The target, a ribosomal protein eL8/eL30/eS12/Gadd45 domain-containing protein from a Clostridiales bacterium: MLNEDKPYHLISLAYKGGNLVTGTELCRSAISKGKAKLVLLSGDCSDNTRKLFTDKCLHKGIPIRIFGTKSRLGRAVGKVDRAVAAVLDEGFSREILKLIDT

The starting 77-residue minibinder: MRVSEEEYERALEILRSVESYFRAEGLSPEEAARRSRRVNARYAELILGYFELAERARRMSREELVRAFREIRRRLA

The two are predicted to dock like this:
Amino acid sequence: MLNEDKPYHLISLAYKGGNLVTGTELCRSAISKGKAKLVLLSGDCSDNTRKLFTDKCLHKGIPIRIFGTKSRLGRAVGKVDRAVAAVLDEGFSREILKLIDT
Amino acid sequence: MRVSEEEYERALEILRSVESYFRAEGLSPEEAARRSRRVNARYAELILGYFELAERARRMSREELVRAFREIRRRLA
């Protein structure tokens, strides 16, 4: 298993359990409402998407990571391509960060 | 002042977000701040403040780091 697959496994579990949302509008809402504990951006998202979420997260004091691809994030949540996901649970957030941060 | 491990860890997680952004964009801190200044000048200062704190973080006590992080947030966020 590639190292990148481990974070996506946790992302899948968080999504199935209702602890992660995906898509621009739901993620923007989760950030604004203070529900987002971690934001994950796919590395091949558009520059506009990357800037929007990075600025918003840094301003709100929410950890953000640029990681993987839209195709892989989409597969993790049963969708085609997904540029962004917001983790809503502190436990999942910490475990995903441990896997992404070396 | 006493600082929880959780607050310290969260501050570090947020500071590392700046590195993720710079690395993914291939940007210097000045270039990243310049892009953010077009939208909001306080965002530019916030980004630079986070970067500067991240550079010092391993030489700081937990209490010093959290205090500095809170100050950046209070002033610029």

The site comprised a target helix bearing K51, T54, D55, L58 and H59, the G61–P63 loop and the I64–I66 strand, flanked by R94, L97 and D101. Every structure and outcome here was predicted, not measured. All substitutions were in the binder, each mutant being made from and compared with the baseline, the best design so far.

## S36→F and Y43→R

S36 hydrogen-bonded to target D55, and Y43 lay against target D55 and H59. The mutant was predicted to be strongly affinity-enhancing and became the baseline. F36 covered target K51, T54 and D55, while R43 kept the tyrosine's contacts and added a salt bridge to D55. Broader packing, charge pairing or both could have contributed.

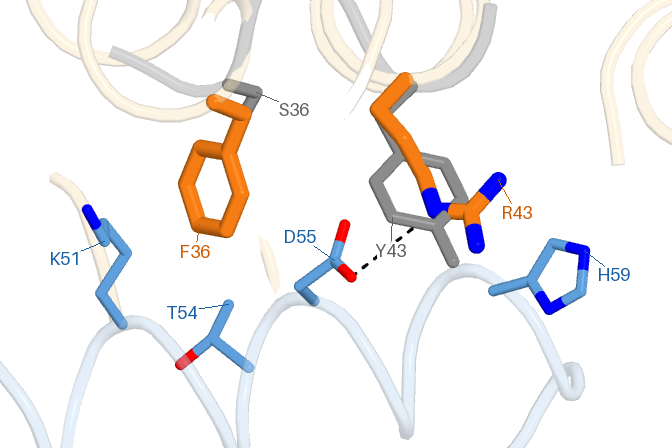
S36→F and Y43→R beside target K51, T54, D55 and H59, with old side chains gray, new ones orange and target residues blue. Each close-up shows one of several predicted models, with close polar atoms joined by dashes; only those that persist from model to model count as bonds in the text.

## V18→L and I47→W

V18 rested on target L58, which I47 only grazed. Predicted binding was far lower, and the complex could not be modelled reliably. Two larger side chains may have crowded that leucine.

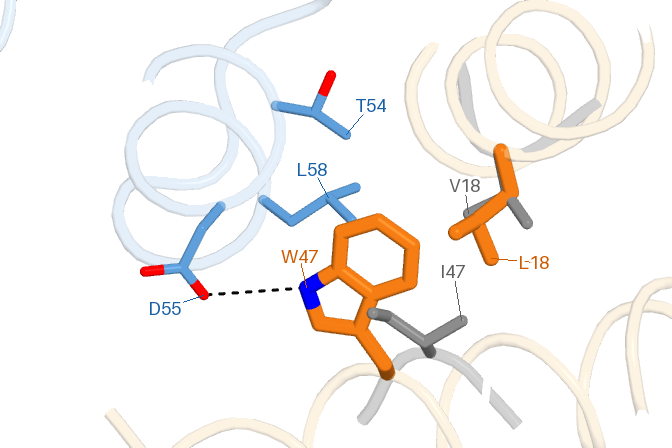
V18→L and I47→W near target T54, D55 and L58.

## N40→S

N40, in a binder loop, made no lasting target contact. Modelled binding was stronger than the baseline's, and the substitution was kept. Serine made no lasting contact either, leaving the gain unexplained.

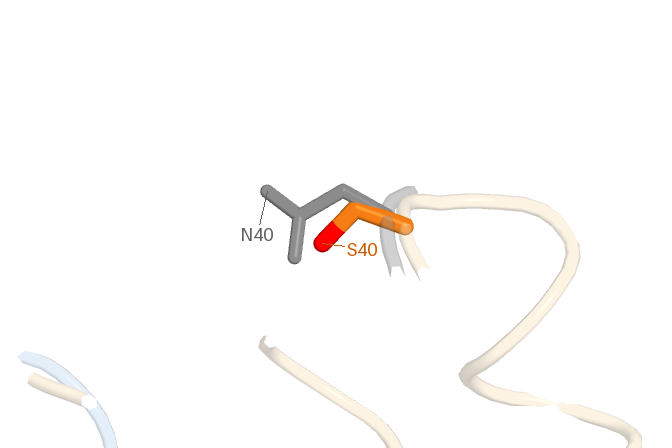
N40→S, with no target residue close enough to draw.

## E6→D and R35→E

E6 formed a salt bridge with target R94, and R35 leaned on target K51. The pair seemed to hurt predicted binding. D6 kept the bridge, but E35 hardly reached K51, so lost packing may have outweighed the complementary charge.

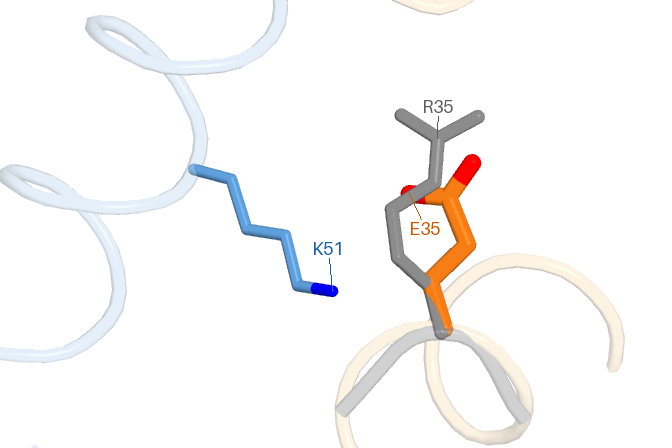
R35→E beside target K51.

## I14→Y and L46→S

I14 sat against the target's G61–P63 loop, and L46 against target L58. The prediction classed this mutant as severely affinity-reducing, with no dependable placement. Tyrosine may have been too bulky for the loop, or serine too small and polar to cover the leucine.

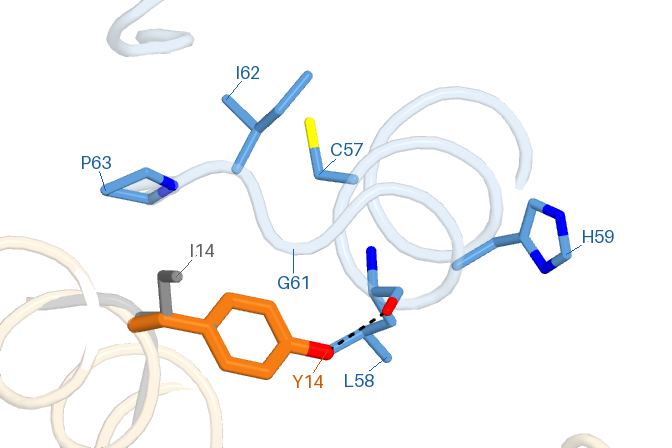
I14→Y near target L58, H59 and G61–P63.

## I14→V and F22→L

I14 touched target G61, I62 and P63; F22 had no persistent target partner. Computed binding was higher, and both substitutions were carried forward. V14 still met the loop, and L22 stayed uninvolved. The smaller valine perhaps fitted better, though its effect was not isolated.

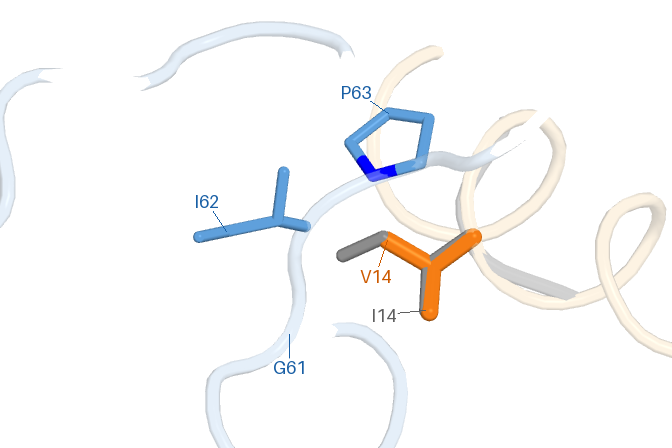
I14→V against target G61, I62 and P63.

## S20→D and R73→Q

S20 touched target R65 and hydrogen-bonded to the I66 backbone; binder R73 bonded to the backbone of target L58 and H59. Predicted binding was much weaker than the baseline's, and no reliable complex emerged. Aspartate lacks serine's hydroxyl donor and glutamine lacks arginine's reach, so either could have broken backbone bonds.

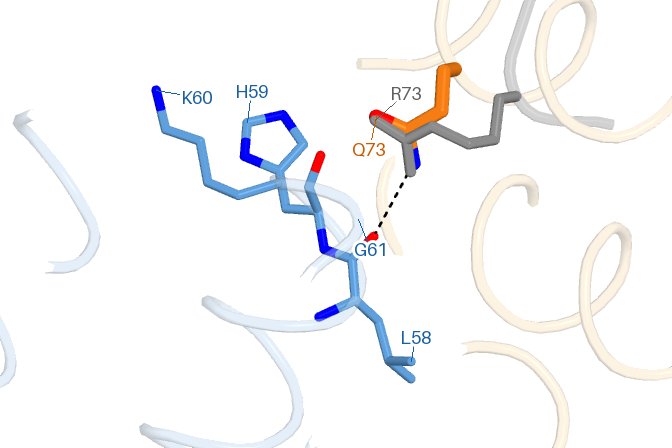
R73→Q near target L58–G61.

## F36→M

F36 spanned target K51, T54 and D55. Methionine seemed to hurt modelled binding badly. It merely brushed K51 and D55, suggesting that a flexible chain could not replace a flat ring on this helix face.

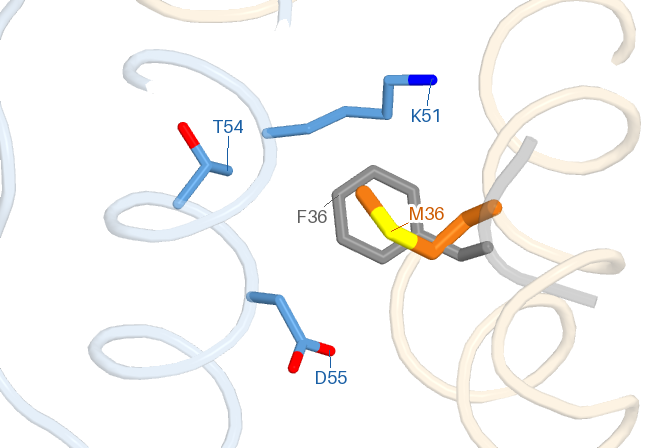
F36→M beside target K51, T54 and D55.

## E13→D and I47→F

E13 touched target P63 and L97 and made a backbone hydrogen bond to R65; I47 met target L58. The mutant was computed to be affinity-enhancing and became the baseline. Both positions kept their partners, although D13 approached the like-charged target D101 and binder R10 lost contacts. Phenylalanine may have covered L58 better, but the contacts did not settle the cause.

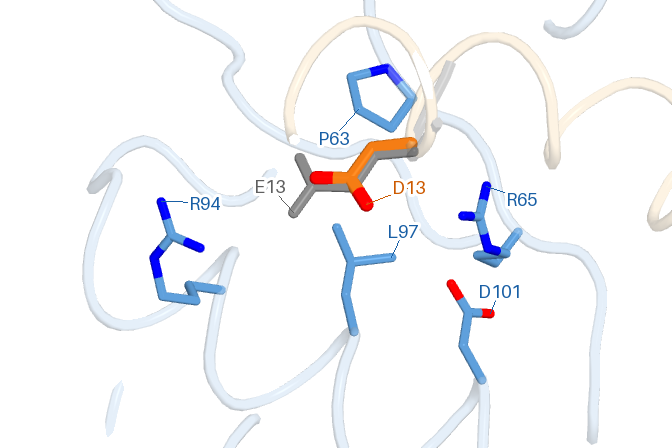
E13→D among target P63, R65, L97 and D101.

## E9→D and D13→Q

E9 skimmed target R94, while D13 contacted target P63, R65 and L97 near D101. Predicted binding held about steady, and the baseline stayed. D9 had no stable contact; Q13 kept its contacts without the like-charge pairing, which was apparently no great burden.

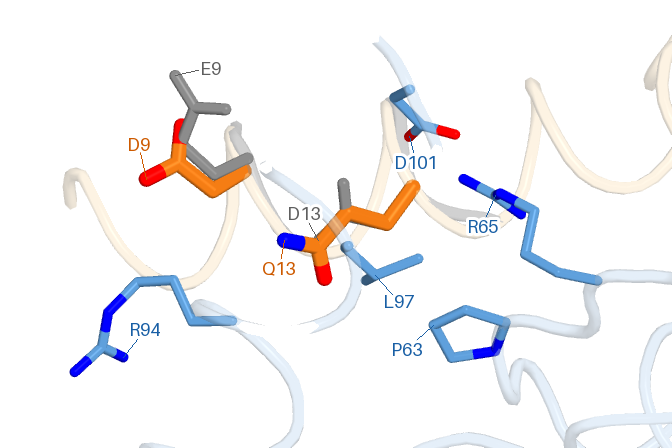
E9→D and D13→Q near target P63, R65, R94, L97 and D101.

## F36→L

F36 lay across target K51, T54 and D55. With leucine, modelled binding was weaker than the baseline's. L36 held no lasting contact, and binder R35, R43 and L46 also lost interactions, suggesting that the ring helped seat its neighbours.

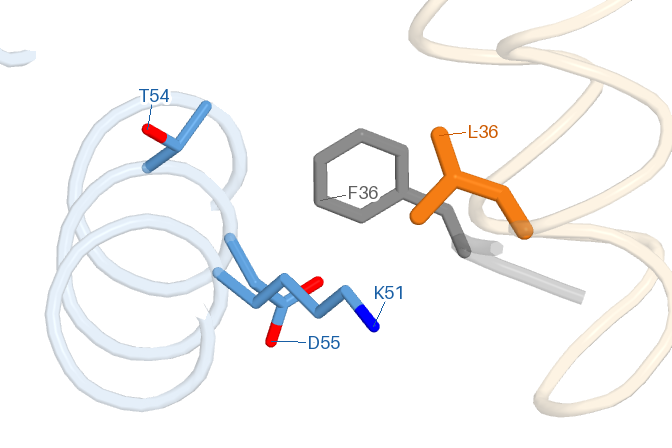
F36→L beside target K51, T54 and D55.

## S17→F and R73→T

S17 hydrogen-bonded to target R65 and the I64 backbone, and R73 to the backbone of target L58 and H59. The pair appeared very damaging to predicted binding, leaving the binder's placement uncertain. Phenylalanine probably could not fit serine's space, and threonine may have fallen short of the target helix.

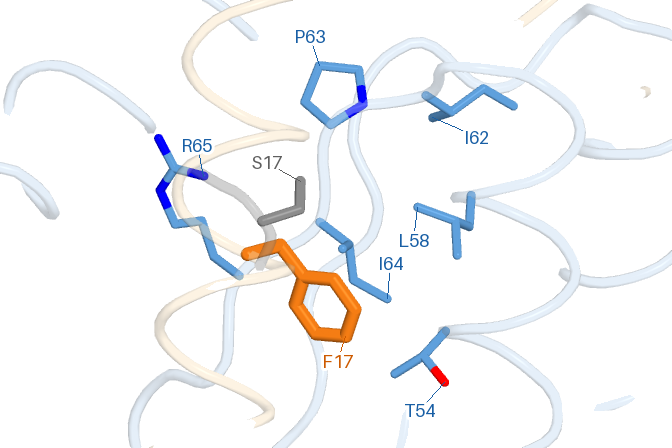
S17→F near target L58 and I62–R65.

## R16→D and Y50→W

R16 lightly touched target R65 and D101; Y50 rested on target L58 and hydrogen-bonded to its backbone. The predicted classification was strongly affinity-reducing, without a trustworthy complex. Losing the tyrosine hydroxyl or putting an acid near target D101 could each have been responsible.

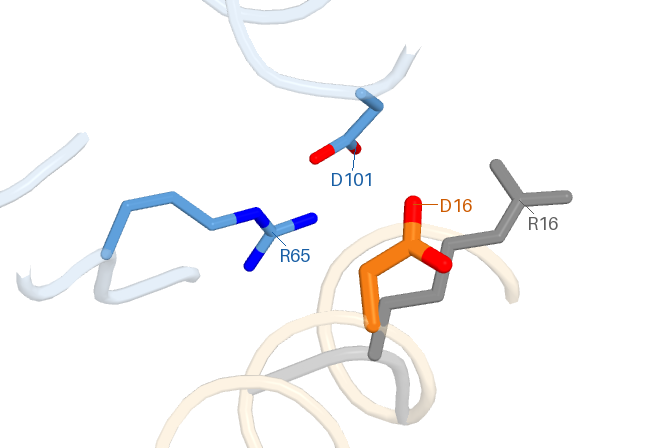
R16→D laid onto the baseline's pose, near target R65 and D101.

## E9→K and E25→D

E9 grazed target R94, and E25 formed a salt bridge with target R50 near D47. Computed binding was essentially unchanged, so neither was kept. K9 still grazed R94 and D25 retained the bridge, suggesting tolerance at these edges.

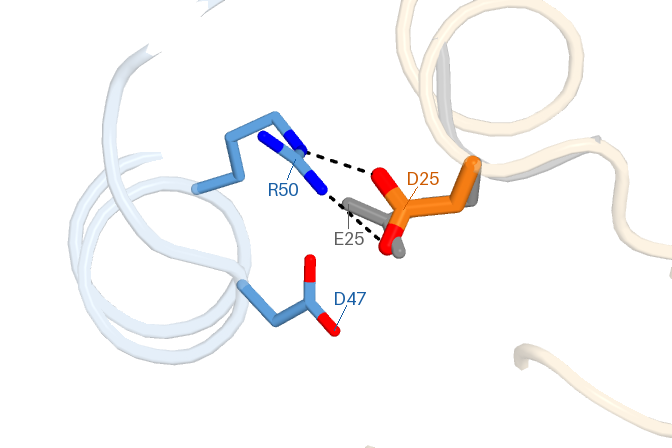
E25→D beside target D47 and R50.

## S17→D

S17 nestled against target I64, bonding to its backbone and to R65. Predicted binding fell far below the baseline's, and no credible arrangement was found. Despite the nearby arginine, a carboxylate probably could not replace a small neutral hydroxyl against the strand.

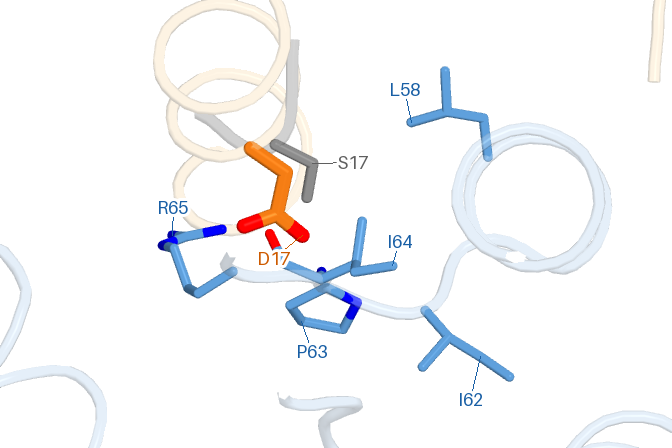
S17→D laid onto the baseline's pose, near target L58 and I62–R65.

## D13→E and R43→Y

D13 contacted target P63, R65 and L97; R43 touched target H59 and paired with D55. Restoring both starting residues seemed to hurt computed binding greatly. E13 kept those contacts, whereas Y43 packed without the salt bridge, making that loss the likelier cause.

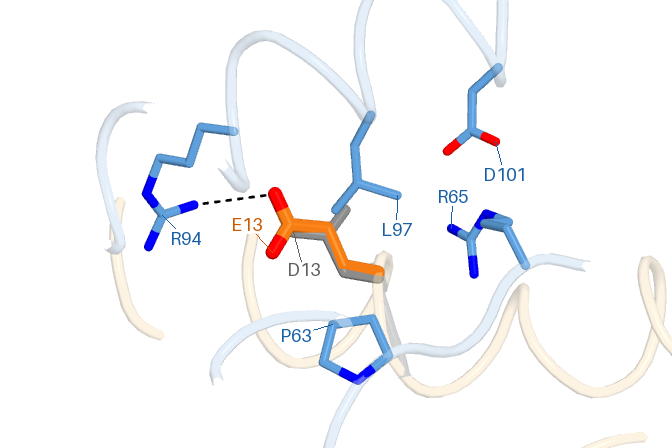
D13→E among target P63, R65, L97 and D101.

## R43→E

R43 lay along target D55 and H59, salt-bridged to the aspartate. This mutant was predicted to be sharply affinity-reducing. E43 still packed there and hydrogen-bonded to H59, but placed a negative charge beside D55, supporting the inference that this position needed a positive one.

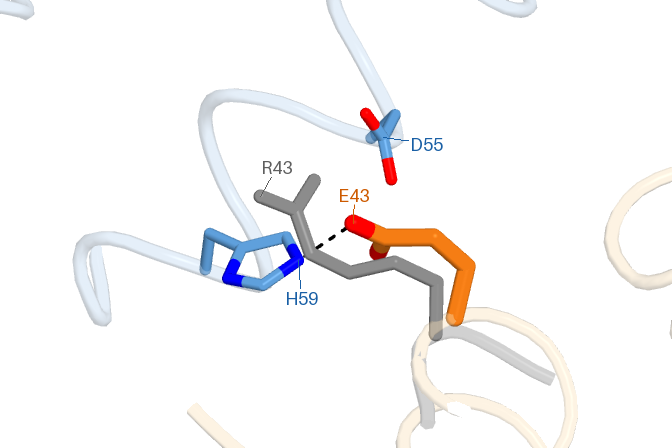
R43→E beside target D55 and H59.

## R16→V and A24→V

R16 brushed target R65 and D101, and A24 sat against target I66. Modelled binding was much lower, with no reliable docking arrangement. Branched valine may have crowded I66, and it also suits helices less well than either original residue.

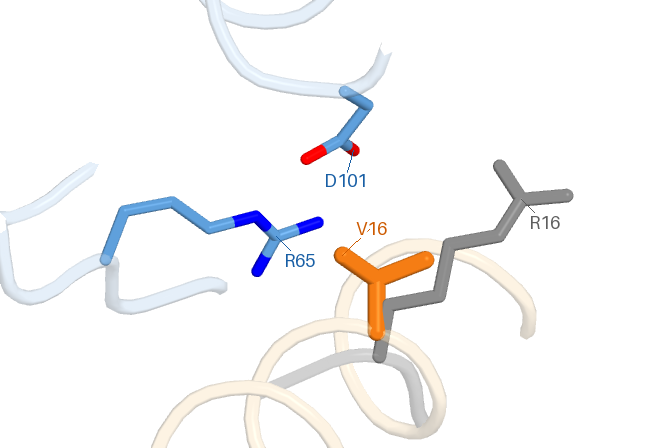
R16→V laid onto the baseline's pose, near target R65 and D101.

## S20→F and F36→Q

S20 touched target R65 and bonded to the I66 backbone; F36 covered target K51, T54 and D55. Predicted binding was weaker than the baseline's. F20 met target R65 and I100 but lost the backbone bond, while Q36 traded packing for a hydrogen bond to target D55. The new contacts apparently did not repay the losses.

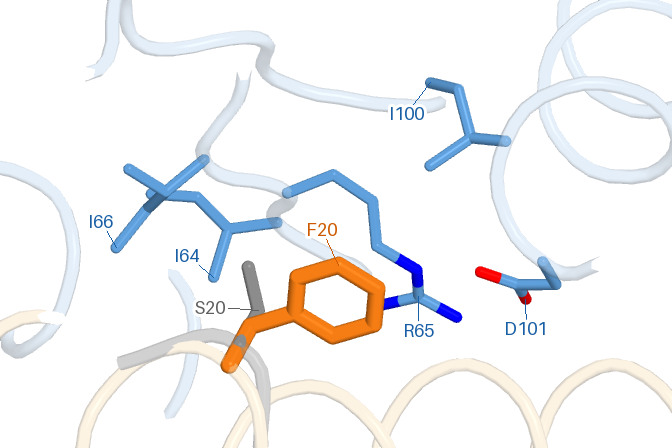
S20→F near target I64–I66, I100 and D101.

## The final design and what the target wanted

The best design carried E13→D, I14→V, F22→L, S36→F, N40→S, Y43→R and I47→F, and was predicted to bind far better than the start.

Its sequence: MRVSEEEYERALDVLRSVESYLRAEGLSPEEAARRFRRVSARRAELFLGYFELAERARRMSREELVRAFREIRRRLA

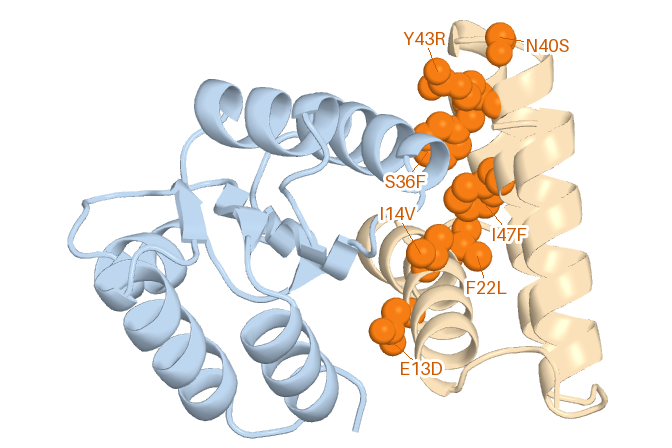
The final complex, target pale blue and binder pale orange, with side chains differing from the start as orange spheres.

Against the target helix, the predictions favored an aromatic ring at binder position 36 and a positive side chain at 43, paired with target D55. Binder V18, L46, F47 and Y50 gave target L58 a hydrophobic surround, while Y50 and R73 hydrogen-bonded to the backbone at the helix's end.

Along the target loop and strand, they favored small binder residues: valine at 14, serines at 17 and 20 for backbone hydrogen bonds, and alanine at 24. Of these, only position 17 was tested alone. Binder Y21 packed between helix and strand, and an acid at 25 paired with target R50. Binder positions 9 and 13 appeared more tolerant.

The predictions argued against methionine or leucine at 36 and acids at 17 or 43. Less certainly, since the substitutions came in pairs, they also disfavored added bulk at 14, 17, 18 or 24, tryptophan at 47 or 50, and shortening R73.